Engineer: The target is 2,3-diphosphoglycerate-dependent phosphoglycerate mutase from Bacillaceae.

Target sequence: MVSRLALTFIRHGMTKENEEKRYIGFSDVPLLEQEVVRLRNVSAACSPDFVVTSDLWRCRQTCRLLFAETIPVYERSAWREINFGDWEGKTYAELKEVEEYRKWLDSPFTVAPPNGEHYREFQARIEKALTETIALAKRRLAAHVVIVTHGGPIRYVLERYAPMEKPFWEWTVPFGGGFTLVSERWEERVRCISLSEVRFKESENGSWSTTN

Starting minibinder: MTYEEVVEYFARRPELSGAEARMNAEGVLELVRVKLGMSREEFRRFLEEAPLEEIRELYARVVAEVFEES

Analyst: Every structure and outcome here is a computed prediction, unconfirmed by experiment.

Engineer: Binder M23, in helix 2, only grazes target E159 and P167. Does binding rise after M23→L?

Analyst: No, predicted binding stays flat. Leucine makes no lasting contact, so one loosely placed hydrophobic side chain seems to replace another. The start remains the running best.

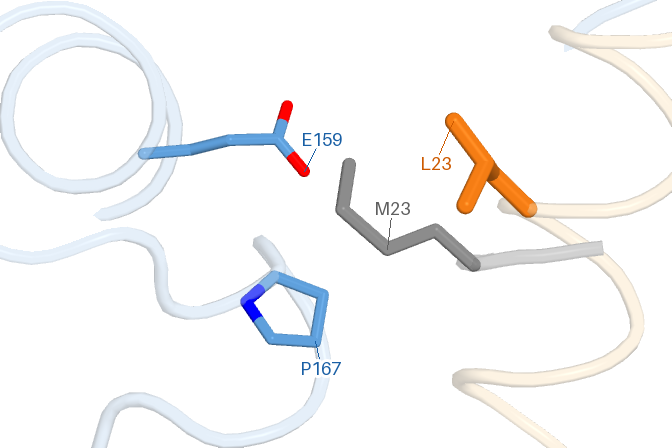
M23→L, with the old side chain gray, the new one orange, and target E159 and P167 blue. Throughout, dashed lines are the polar contacts of just the one model drawn; the text follows the consensus of the predictions, so the two can differ.

Engineer: Binder E68, in helix 4, lies against target K21 and Y23. Does binding get worse or better with E68→W?

Analyst: Neither, by the prediction, so E68 stays. Tryptophan keeps both contacts and adds a backbone hydrogen bond to target N18, while binder L16 meets target T110. The extra contacts bring no evident benefit.

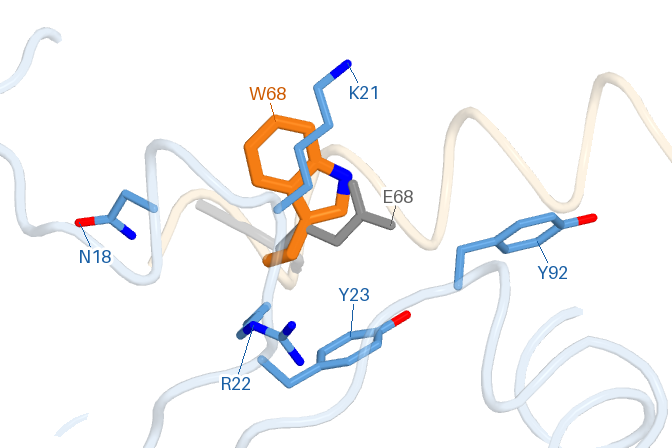
E68→W, with target N18, K21 and Y23.

Engineer: Binder loop residue E15 touches target T110 and makes a backbone hydrogen bond to target R120. Binder L31, in helix 2, brushes target W169. Do E15→G and L31→V together make the binder stickier?

Analyst: Yes, it is predicted to be stickier, and this becomes the running best. Glycine gives up the loop contacts, while valine settles against target W169 and E170. The shorter branched side chain may fit better, or glycine may relax the loop, but the effects cannot be separated.

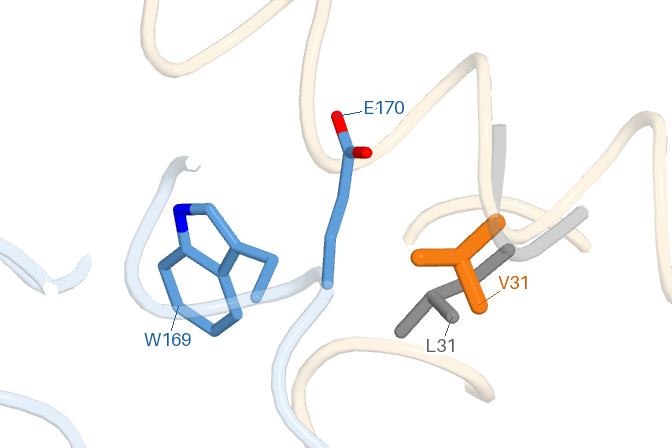
L31→V, with target W169 and E170.

Engineer: The binder's terminal S70 hydrogen-bonds to target E81 and, through its backbone, to target N18. It also touches target F84. What happens to binding with S70→N?

Analyst: It is expected to stay put, so serine remains. Asparagine keeps both bonds, trades target F84 for G151 and bonds to the backbone of target G152. Binder N24 also meets target W169. Either small polar residue appears to suit this spot.

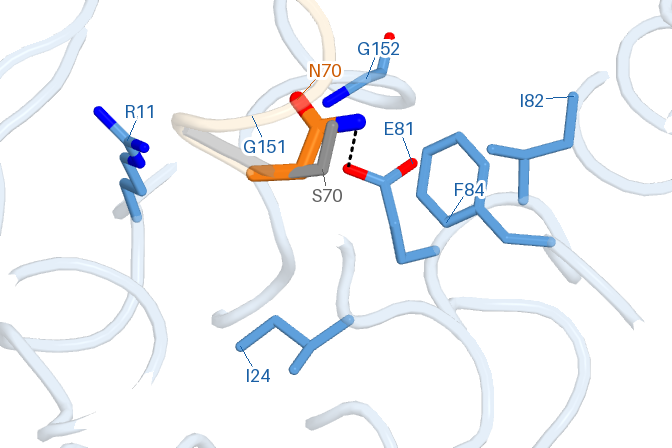
S70→N, with target E81, F84, G151 and G152.

Engineer: Binder R56, in helix 4, forms a salt bridge with target D106 but sits near the positive target R102. Is R56→K neutral when paired with S70→A, which removes the hydroxyl bonded to target E81?

Analyst: Yes, neutral in the prediction, and neither is kept. Lysine has no stable partner, and alanine only skims target R11 and N18. The old polar contacts seem dispensable, perhaps partly because arginine's attraction comes with repulsion.

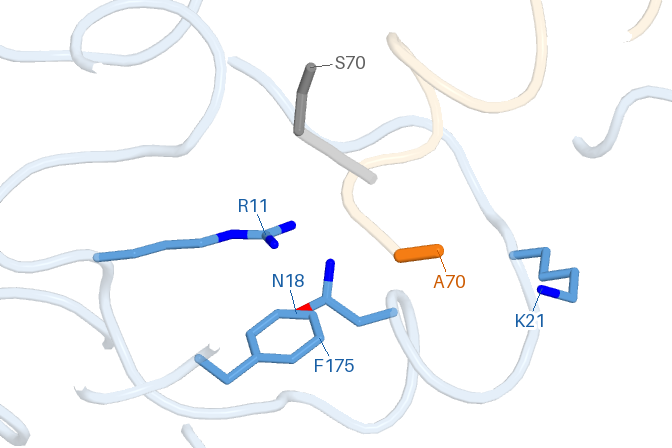
S70→A, with target R11 and N18 and the old binder overlaid on the new pose.

Engineer: Binder R13, in helix 1, rests on target T110, and binder E69, in helix 4, makes a backbone hydrogen bond to target R11. In which direction do R13→Y and E69→Y push binding?

Analyst: Nowhere; modelled binding holds level, and the running best stands. Binder Y13 hydrogen-bonds to target D106 and touches S107 and T110 there. Binder Y69 keeps the backbone bond and reaches target F175. The contacts do not explain the lack of gain.

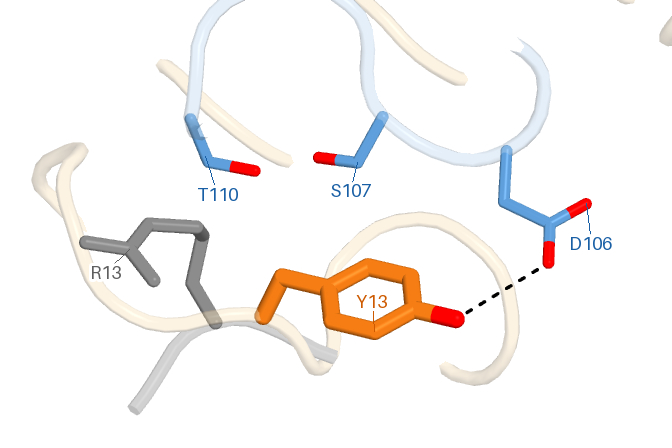
R13→Y, with target D106, S107 and T110.

Engineer: Take binder E69 again, with its backbone bond to target R11. Does binding rise after E69→D alone?

Analyst: No, computed binding stays flat, so E69 remains. Aspartate keeps that bond and forms salt bridges with target R11 and R155, and the backbone of binder S70 also bonds to target R11. The cost of stripping water from these charges may cancel their attraction.

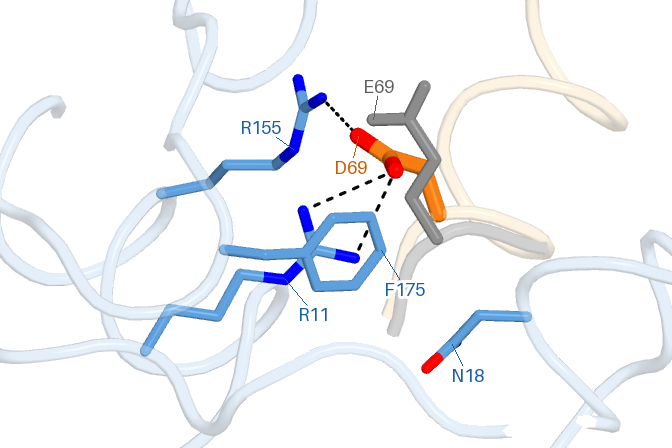
E69→D, with target R11 and R155.

Engineer: Back at binder E68, against target K21 and Y23, is binding worse or better with E68→K?

Analyst: Worse, the prediction says, and the mutation is dropped. Lysine keeps both neighbours and adds target R22. A positive charge beside the target's lysine and arginine is probably unfavorable, whereas uncharged tryptophan is tolerated.

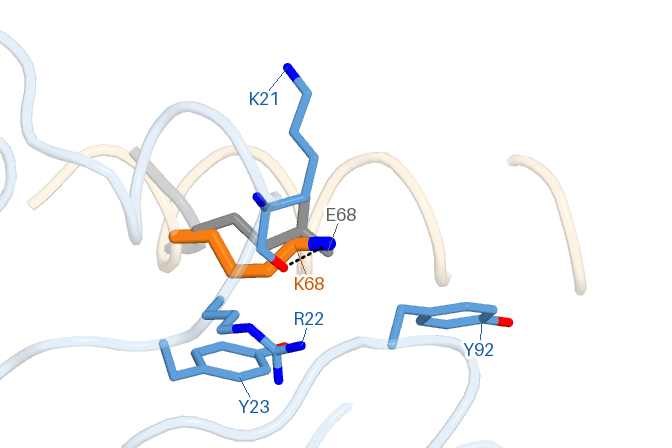
E68→K, with target K21, R22 and Y23.

Engineer: Binder E30, in helix 2, leans on target E170. Does E30→I, together with E68→D beside target K21 and Y23, make the binder stickier?

Analyst: No, it is modelled as less sticky, so neither carries forward. Both new residues keep the old partners, leaving the loss unexplained. Aspartate's shorter reach could matter, but so could the isoleucine.

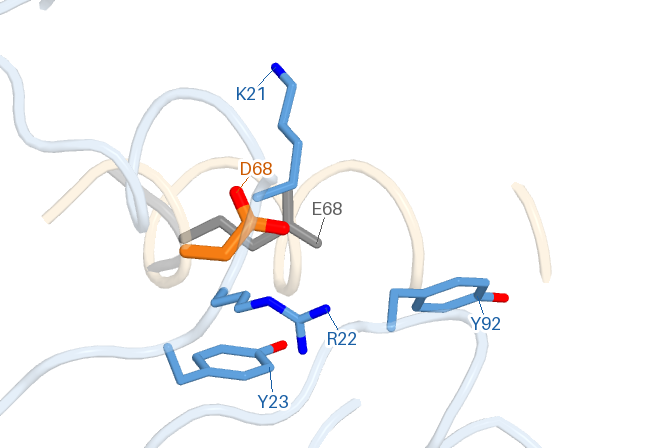
E68→D, with target K21, R22 and Y23.

Engineer: Binder F10, in helix 1, just reaches target D106, and binder R61, in helix 4, lies against target Y92. What happens with F10→H and R61→V?

Analyst: Predicted binding goes down, and both are discarded. The partners are unchanged, so the cause is unclear. Valine may cover the tyrosine ring less well than a long arginine, or histidine may disturb the binder's own packing.

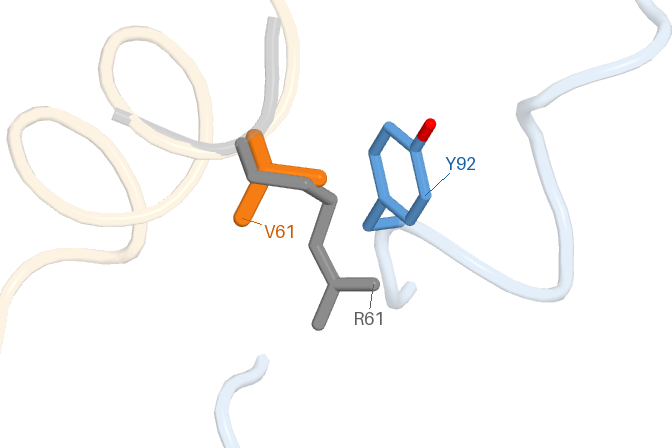
R61→V, with target Y92.

Engineer: Binder E57, in helix 4, has a hydrogen bond to target Y92 and a salt bridge to target R102. Is E57→I a neutral change?

Analyst: Yes, it is computed to be neutral, and E57 stays. Isoleucine loses both interactions and finds no replacement, which suggests they add little, as is common for polar pairs competing with water.

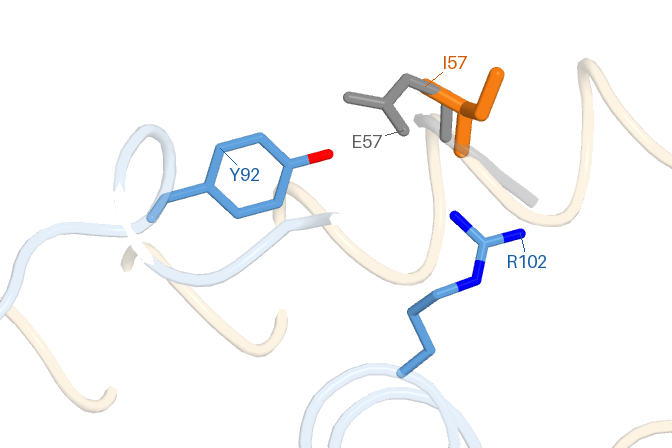
E57→I, with target Y92 and R102.

Engineer: In the running best, binder M23 has no consistent contact with the target. Which way does M23→Y push binding?

Analyst: Upward in the prediction, making this the running best. Tyrosine lies against target P167 and hydrogen-bonds to the backbone of target K166. A rigid ring tipped with a hydroxyl can do both at once, which plausibly sets it apart from methionine and leucine.

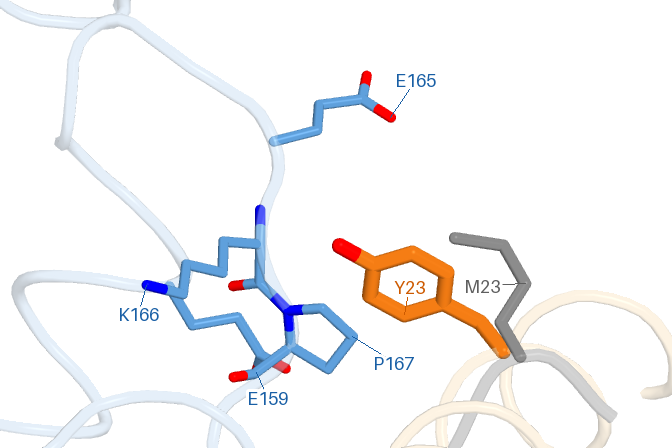
M23→Y, with target K166 and P167.

Engineer: In binder helix 2, E20 forms a salt bridge with target R120, and V31 sits against target W169 and E170. Does binding rise after E20→L and V31→N?

Analyst: No, it is expected to stay flat, and neither is adopted. Leucine loses the bridge, while asparagine swaps packing for a hydrogen bond to the backbone of target W169. A few contacts shift elsewhere, and the gains and losses may balance.

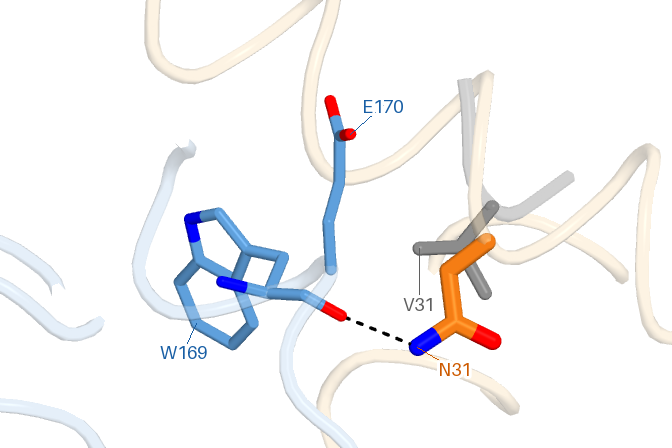
V31→N, with target W169 and E170.

Engineer: Binder G27, in helix 2, lightly touches target P167, W169 and E170. Does binding get worse or better with G27→D?

Analyst: Worse, as modelled, so glycine stays. Aspartate presses on target P167, close to the negative target E159. Binder Y23 loses both its contacts, and binder E30 leaves target E170. Crowding and charge repulsion are both plausible causes.

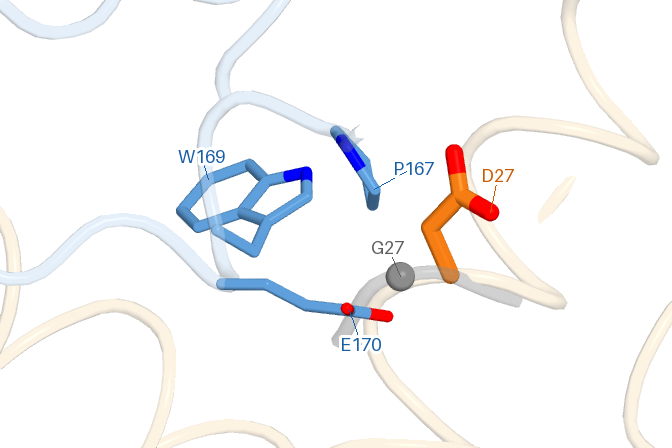
G27→D, with target P167, W169 and E170.

Engineer: Binder V66, in helix 4, contacts target R155 and W169, while binder S70 engages target N18, E81 and F84. Do V66→W and S70→Y make the binder stickier?

Analyst: No, less sticky by the prediction, and the running best holds. Tryptophan adds target F168 and a backbone bond to target R155, and tyrosine hydrogen-bonds to target Y119. However, binder Y23 loses target K166 and P167, and binder V28 loses target W169. The added bulk may lever helix 2 away, though either mutation could be responsible.

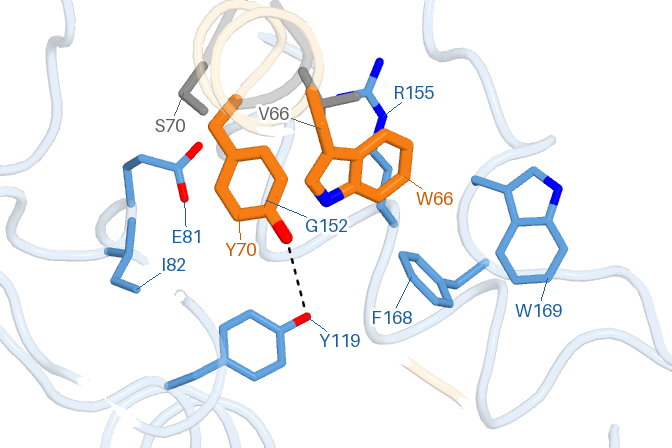
V66→W and S70→Y, with target E81, Y119, R155, F168 and W169.

Engineer: Binder Y23 engages target P167 and the backbone of target K166. What happens to binding with Y23→R?

Analyst: It is predicted to go down, so tyrosine is retained. Arginine finds no lasting partner. It can donate hydrogen bonds, but its flexible chain probably cannot replace a ring seated on proline.

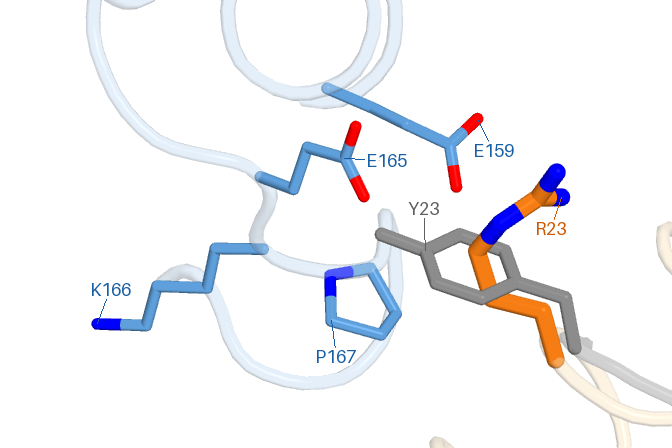
Binder Y23→R, with target E159, E165, K166 and P167.

Engineer: Binder P14, at the end of helix 1, grazes target T110. Is P14→S neutral for binding?

Analyst: No, it is computed to be beneficial and joins the running best. Serine makes a backbone hydrogen bond to target T110. Binder V66 gains target F168, while binder R13 and F67 lose target S107 and I82, respectively. Removing proline's ring frees the backbone and restores its NH, which may permit the new bond.

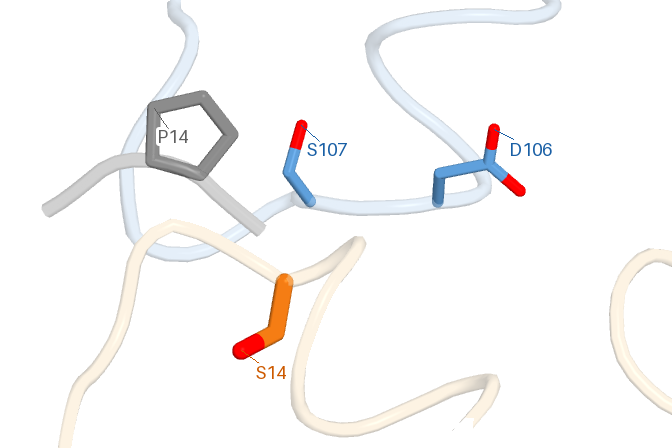
P14→S, with target D106 and S107 and the old binder overlaid on the new pose.

Engineer: Which design ranks best overall?

Analyst: The one carrying P14→S, E15→G, M23→Y and L31→V. Its predicted binding is far better than the start's, and its interface is modelled with confidence.

Its sequence: MTYEEVVEYFARRSGLSGAEARYNAEGVLEVVRVKLGMSREEFRRFLEEAPLEEIRELYARVVAEVFEES

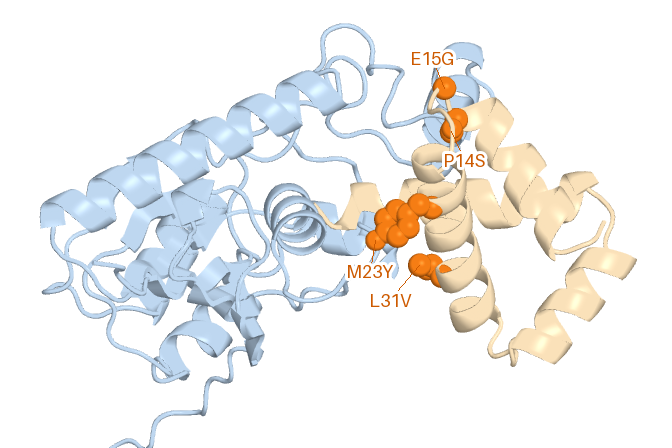
The final complex, with the target pale blue, the binder pale orange and side chains that differ from the start as orange spheres.

Engineer: What does this target want from a binder?

Analyst: The predictions favor a hydrophobic face on binder helix 4, where A60, V63, V66 and F67 cover target W104, L105, P108, F168 and W169. That rests mainly on contacts, since only V66 is varied. Binder V28 and V31 also meet target W169 from helix 2. Beside this core, they favor tyrosine at binder position 23, glycine over aspartate at 27, and serine over proline at 14.

They disfavor arginine at binder position 23 and lysine at 68, along with paired large aromatics at 66 and 70, E30→I with E68→D, and F10→H with R61→V. Salt bridges from binder positions 20, 56, 57 and 69 seem to matter little, so keeping the binder's Y23 seated on target P167 looks more valuable than adding charge pairs.